# Designing a minibinder against a Lactococcus immunity protein

The binder covers a patch of helices and loops, hydrophobic in the middle and polar at the edges, on an Immunity protein 30 domain-containing protein from Lactococcus hodotermopsidis.

Target sequence: MVSNMGKLLEEIKHSLENERDFNKTVNILKPLDEEVLREALICLAIDSQNMNYYFLILQLIQENETWTHHLTASRLLSVSLVSFEGAENIALNHLRRAIELDNDNVELKL

Starting minibinder, 75 residues: MSVQLLSSSYDEDKKTITLKMLIDGIEDTFVPKPEQLGIDVEDVKKFRATLENGTLTFEFELEDGSVEKDTKKVA

A model of the two together, with the target as the first chain:
Amino acid sequence: MVSNMGKLLEEIKHSLENERDFNKTVNILKPLDEEVLREALICLAIDSQNMNYYFLILQLIQENETWTHHLTASRLLSVSLVSFEGAENIALNHLRRAIELDNDNVELKL
Amino acid sequence: MSVQLLSSSYDEDKKTITLKMLIDGIEDTFVPKPEQLGIDVEDVKKFRATLENGTLTFEFELEDGSVEKDTKKVA
């Protein structure tokens, strides 16, 4: 029996790496809860070391810029793709943006 | 969020790609191998990258003259 997470990982990997269909992959990712999205991207990027997983979260940020998408991008670079030269610097910038966006939300609620 | 490709190059001897990008106002450089951009490890002879209208395109020219192309919307 394959778990729901296992089926999701297989679907994402097949769409991105075998079919090489970036837009289809973005559409698979968009409805996911952030916790599921983050786990999926981190796991797949660790396994394949494919930089396109970072480009996926960039497009999600472009369509809907949230603090939690920025945190996902930061962790993707700092955990899964840390071996890429430059990844740490960009990961820090995503974390800065996540903090800025989270602060704006708190201020608006006050 | 802005994403720009400032420059790209390929070192055939080391088989490394250099991508200089500007992401959300921060300039930095990534140095992937072709397989880390989603292409099988073969003798890549030339590499070109463009970012136009938010679409990032990678072109890999192989030893046999064939071209592998990969496109993605990132901006």

All structures and effects come from comparing computer predictions of the interface, and none is measured. Each round mutates the reference, the best binder so far.

## The central strand and flanking loops

Q: Binder Phe30 packs against target Met51 and Ile90. What does Phe30Met do in round 1?

A: Predicted binding is about the same, so the reference stays. Methionine keeps both contacts and adds target Phe84, while other contacts come and go.

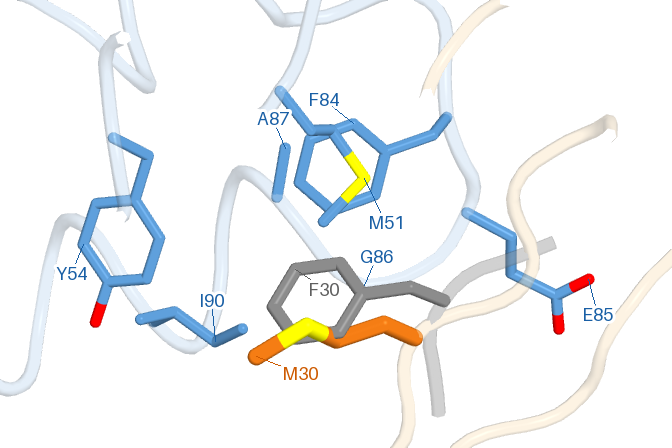
Phe30Met near target Met51, Phe84 and Ile90, with the old side chain gray, the new one orange and target residues blue. Throughout, dashed lines are the polar contacts of just the one model drawn; the description keeps to bonds found in a majority of the models.

Q: Round 2 tries Asp28Leu + Ile39Phe. Asp28 touches target Gly86 and Ile90 and hydrogen-bonds to Asn89, while Ile39 grazes target Arg20. What happens?

A: This is a better predicted binder and becomes the reference. Leu28 packs against target Gly86, Ala87 and Ile90, Phe39 rests on Arg20, and binder Thr29 gains a backbone hydrogen bond with target Glu85. Leucine may suit this nonpolar spot better than a charge, but neither mutation is tested alone.

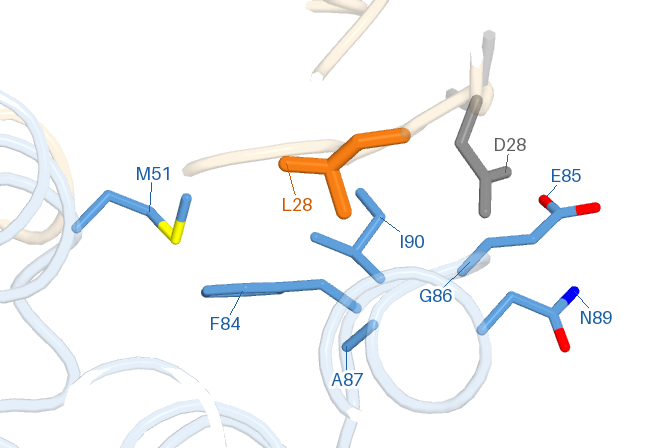
Asp28Leu beside target Gly86, Ala87, Asn89 and Ile90.

Q: Binder Ile23 touches target Ile90, and Gln36 touches target Gln49 while pairing backbones with Met51. How does Ile23Trp + Gln36Ile fare in round 3?

A: It is a far poorer predicted binder and is dropped. No reliable binding position emerges. Tryptophan may be too bulky, or branched isoleucine may disturb the backbone pairing.

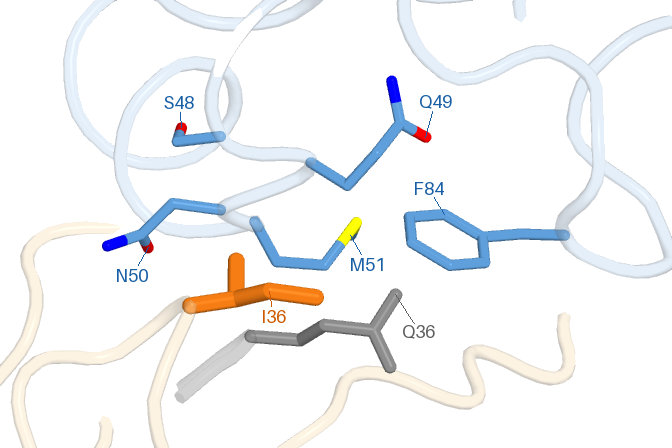
Gln36Ile laid onto the reference pose, near target Gln49, Asn50 and Met51.

Q: Round 4 combines Gln36Asp + Lys72Leu, changing the same glutamine and a lysine that lies against target Phe22 and Phe55. What follows?

A: The reference stays, as the variant is a much poorer predicted binder. Its placement is uncertain, so contacts cannot show which mutation is responsible.

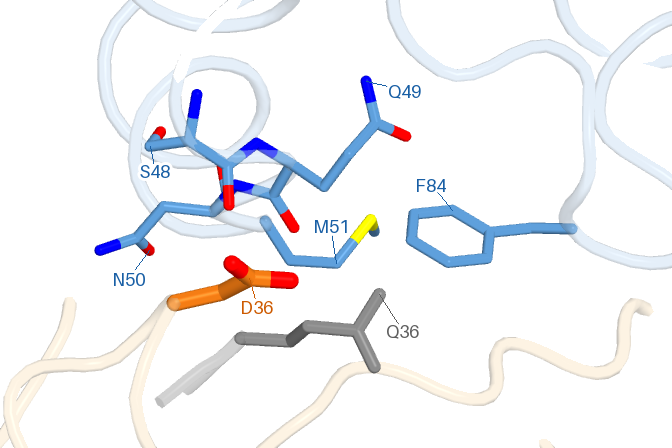
Gln36Asp laid onto the reference pose, near target Gln49, Asn50 and Met51.

## The edges of the patch

Q: Binder Met1 contacts target His70 and His94. What comes of Met1Phe in round 5?

A: The result is a poorer predicted binder, and methionine stays. The ring adds target Leu58 and Ile61, but binder Ile26 loses target Asn89. A rigid ring may fit less comfortably than a flexible chain.

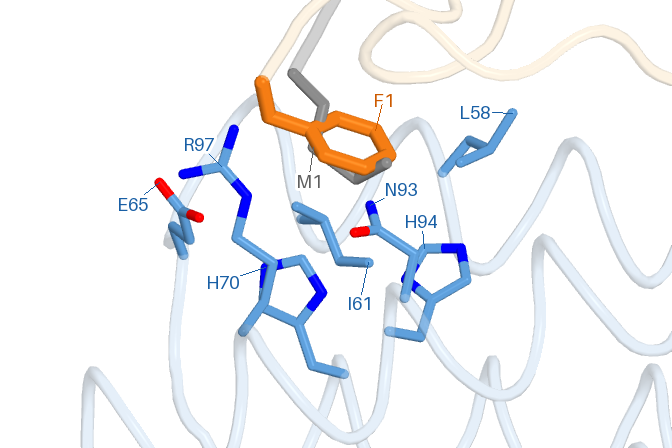
Met1Phe among target Leu58, Ile61, His70 and His94.

Q: Round 6 makes Asp24Gln + Gln36Glu. Asp24 hydrogen-bonds to target Asn93 and forms a salt bridge with Arg97, and Gln36 meets target Gln49 and Met51. What is the effect?

A: This far poorer predicted binder is set aside. Gln24 only brushes its neighbours, while Glu36 keeps the backbone bond but loses Gln49. Losing the charge pair plausibly hurts, though Glu36 may contribute.

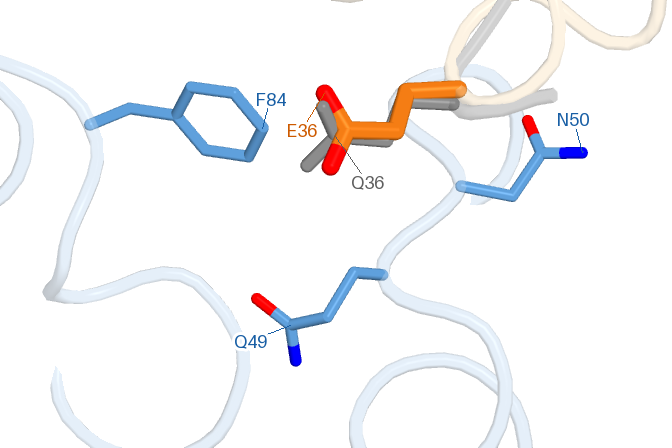
Gln36Glu near target Gln49, Asn50 and Phe84.

Q: Binder Val74 sits against target Phe55. How does round 7's Val74Ile compare?

A: It makes a poorer predicted binder, so valine remains. Isoleucine also reaches target Phe22, but the Asp24 salt bridge disappears, as do the contacts of binder Ile26 with target Asn89 and binder Lys73 with target Gln59. The extra bulk may nudge this particular reference out of position.

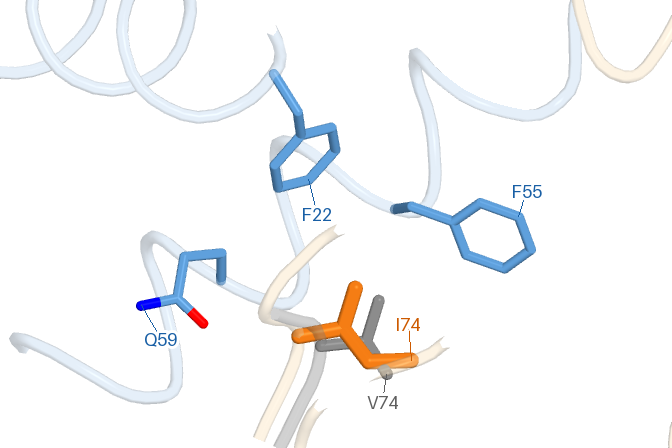
Val74Ile near target Phe22, Phe55 and Gln59.

## The hydrophobic centre and the last strand

Q: Binder Phe30 now touches target Met51 and Phe84. What does Phe30Met do in round 8?

A: This time it gives a better predicted binder, the new reference. Methionine has the same partners, so contacts do not explain the gain. The contrast with round 1 suggests that its value depends on Leu28, Phe39 or both.

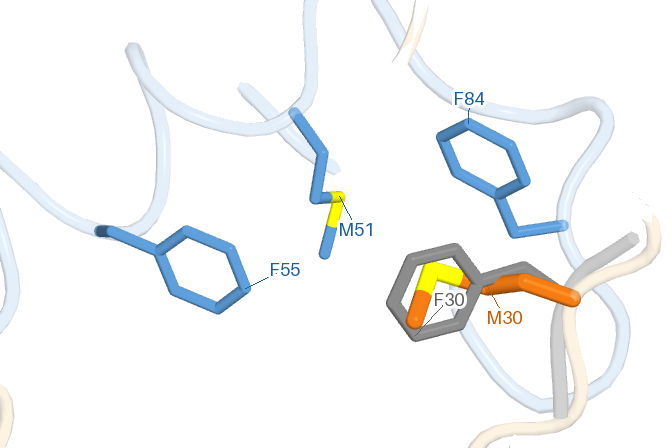
Phe30Met beside target Met51, Phe55 and Phe84.

Q: Binder Asp70 hardly reaches target Asn52. What happens with Asp70Asn in round 9?

A: The variant is a poorer predicted binder and is discarded. Asn70 is just as peripheral, but binder Phe39 loses target Arg20. The negative charge may help hold that arginine nearby.

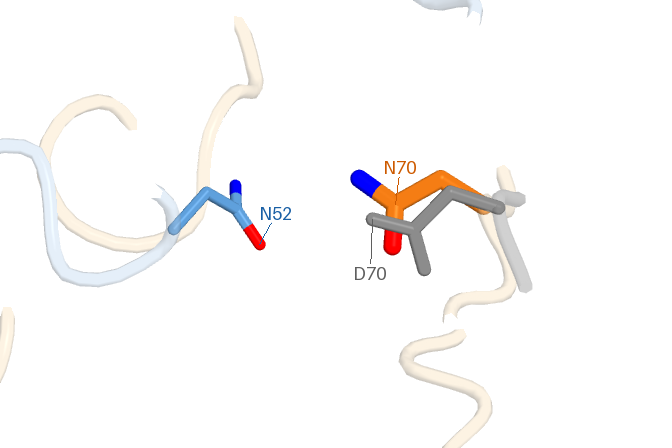
Asp70Asn near target Asn52.

Q: Round 10 tests Asp70His + Lys73Arg, changing that aspartate and a lysine that packs against target Gln59. How does it fare?

A: A far poorer predicted binder results, and neither mutation is kept. The binder cannot be placed with confidence. Losing the charge at 70 could contribute, but Arg73 is never tested separately.

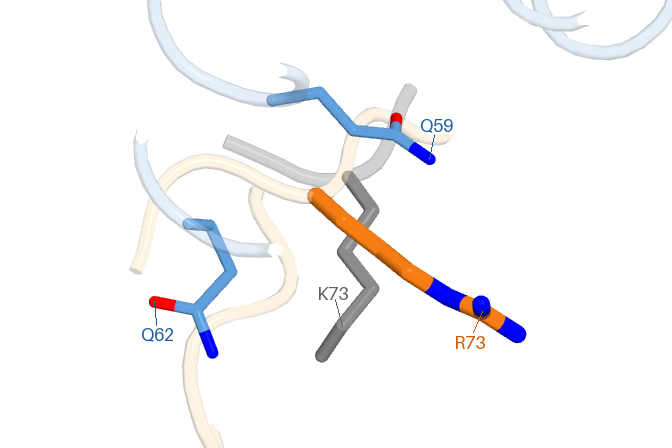
Lys73Arg laid onto the reference pose, near target Gln59 and Gln62.

Q: Binder Lys72 lies against target Phe22, Asn52 and Phe55. What does round 11's Lys72Val bring?

A: The reference changes, because this is a better predicted binder. Val72 packs against target Phe22, Phe55 and Gln59. Binder Met30 gains target Phe55, Pro32 gains target Met51, and Gln36 hydrogen-bonds to the target's Gln49 backbone, though some other packing is lost. A compact, strand-friendly side chain probably suits these rings better than a long, charged one.

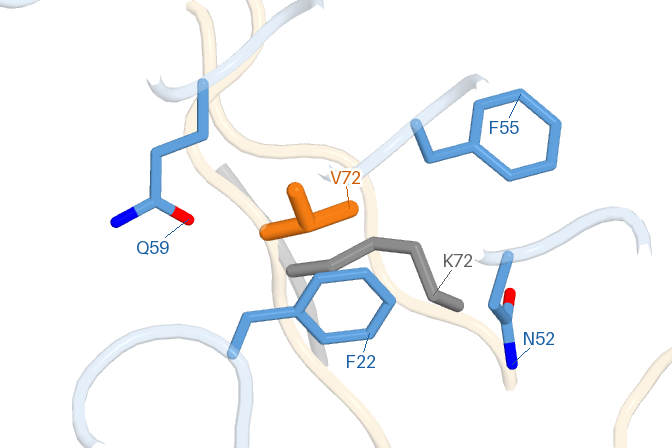
Lys72Val beside target Phe22, Asn52, Phe55 and Gln59.

## The rim of the binder

Q: Round 12 pairs Val31Thr + Val74Ile. Val31 has no consistent target partner, and Val74 now touches target Leu58. What changes?

A: Predicted binding barely moves, and the reference stands. Thr31 skims target Phe84 and Ile74 keeps Leu58, while binder Lys73 loses its backbone hydrogen bond to target Gln59. Isoleucine seems more tolerable in this setting than in round 7.

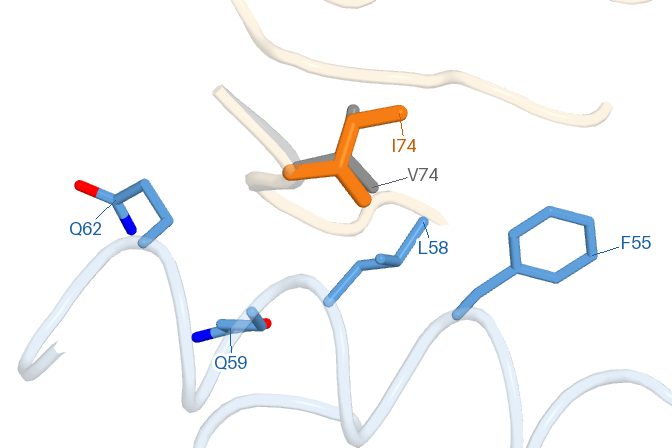
Val74Ile near target Phe55, Leu58, Gln59 and Gln62.

Q: Binder Thr71 makes only glancing contact with target Phe22. What about Thr71Ser in round 13?

A: It is an equally good predicted binder, or nearly so, and is not adopted. Serine also just grazes Phe22, so the missing methyl group probably does little at the interface.

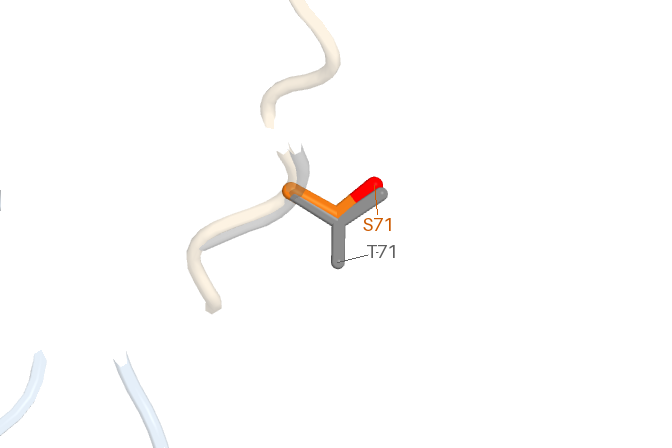
Thr71Ser, with no target residue close enough to draw.

Q: Binder Asp70 now forms a salt bridge with target Arg20, while Thr71 grazes target Phe22. How does Asp70Asn + Thr71Ser do in round 14?

A: The pair yields a poorer predicted binder and is dropped. Asn70 touches Arg20 and Phe22 without a salt bridge, Ser71 stays peripheral, and Lys73 loses its backbone bond. Since Thr71Ser alone is neutral, the lost charge is the likelier cause.

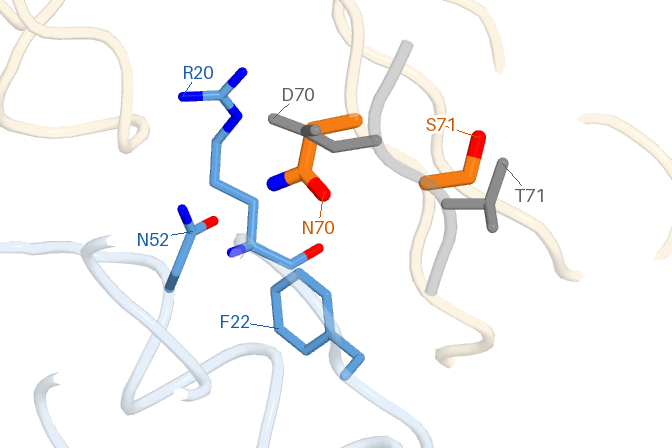
Asp70Asn + Thr71Ser near target Arg20, Phe22 and Asn52.

Q: Round 15 applies Asp70Asn alone to the aspartate paired with target Arg20. What is the outcome?

A: It is a much poorer predicted binder, so aspartate stays. Asn70 scarcely reaches target Arg20 and Asn52. Despite some gains elsewhere, binder Met30, Pro32 and Val72 lose target Phe55, Met51 and Gln59, respectively. The charge may help seat the hydrophobic centre, though why round 14 suffers less is unclear.

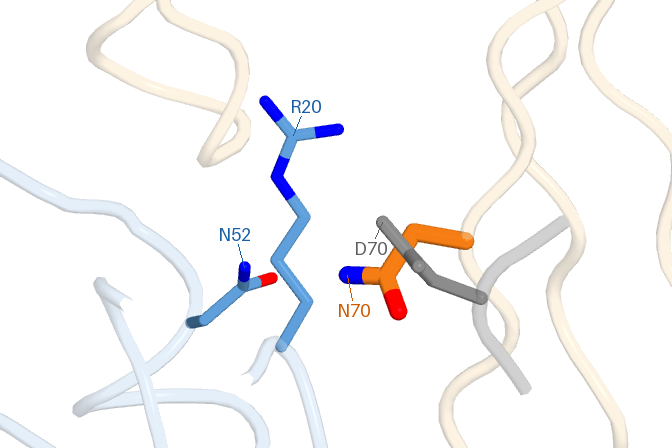
Asp70Asn near target Arg20 and Asn52.

Q: Round 16 makes Asp70Asn + Val74Ile, at the binder's contacts with target Arg20 and Leu58. What happens?

A: The outcome is a far poorer predicted binder, leaving the reference unchanged. Asn70 makes only faint contacts. Ile74 adds target Phe55, but binder Val72 loses it and Lys73 loses its backbone bond. The added packing apparently cannot replace the charge.

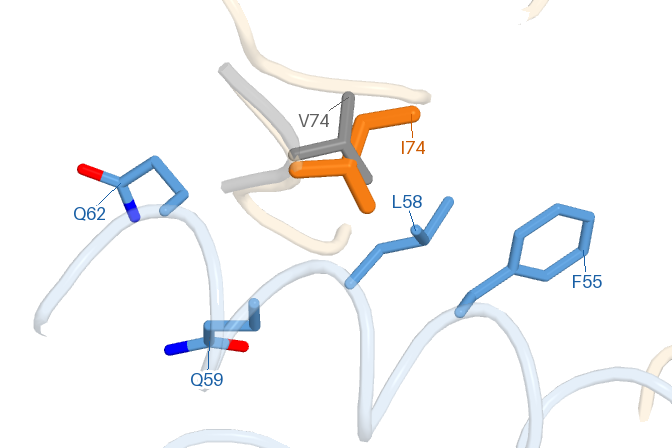
Val74Ile beside target Phe55, Leu58, Gln59 and Gln62.

Q: Binder Val31 lacks a lasting target contact. What does Val31Thr do by itself in round 17?

A: The variant is a comparable predicted binder, and valine is retained. Threonine only brushes target Phe84, probably too lightly for its hydroxyl to matter.

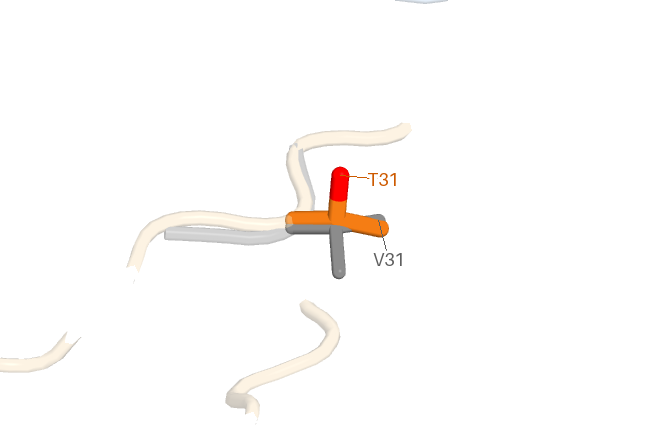
Val31Thr, with no target residue within drawing range.

## The strand beside target Ile90

Q: Binder Leu28 packs against target Phe84, Gly86 and Ile90. What does Leu28Arg do in round 18?

A: It produces a far poorer predicted binder and is not kept. The binder shifts, putting Arg28 against target Phe22. Binder Asp24 loses target Asn93 and Arg97, and Ile26 loses target Ile90. The original nonpolar site probably cannot accommodate a long, charged side chain.

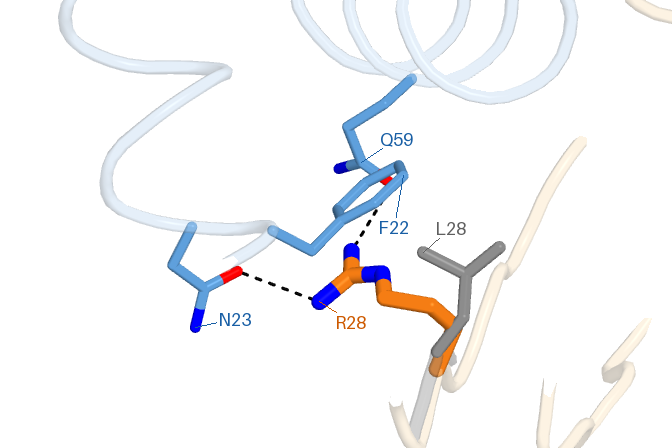
Leu28Arg with the old binder laid onto the new pose, near target Phe22, Asn23 and Gln59.

## What the target wants

The best design comes from round 11 and carries Asp28Leu + Phe30Met + Ile39Phe + Lys72Val. It is a far better predicted binder than the start, with a confidently modelled interface.

Its sequence: MSVQLLSSSYDEDKKTITLKMLIDGIELTMVPKPEQLGFDVEDVKKFRATLENGTLTFEFELEDGSVEKDTVKVA

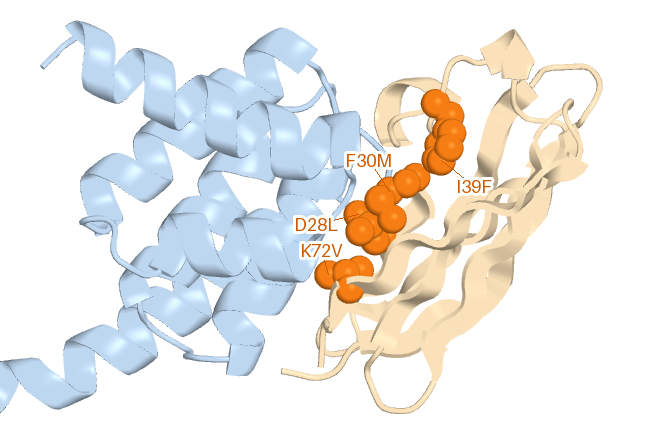
The whole final complex, with the target pale blue, the binder pale orange and side chains that differ from the start as orange spheres.

The predictions favor nonpolar side chains across the centre. Binder Ile23, Ile26 and Leu28 cover target Ile90, and flexible Met30 meets target Met51, Phe55 and Phe84. Compact Val72 joins binder Met21, Leu56 and Phe58 around target Phe55.

At the edges, they favor acids facing the target's arginines: binder Asp24 at Arg97, and Glu68 and Asp70 at Arg20, where Phe39 also packs. The evidence is clearest for Asp70. Binder Thr29 and Gln36 pair backbones with target Glu85 and Met51. Keeping Gln36 is prudent, although its replacements are only tested alongside other mutations.

Binder positions 31 and 71 tolerate the small changes tried, and isoleucine at 74 offers no predicted gain. The predictions argue against arginine at 28, phenylalanine at 1 and removing the negative charge at 70.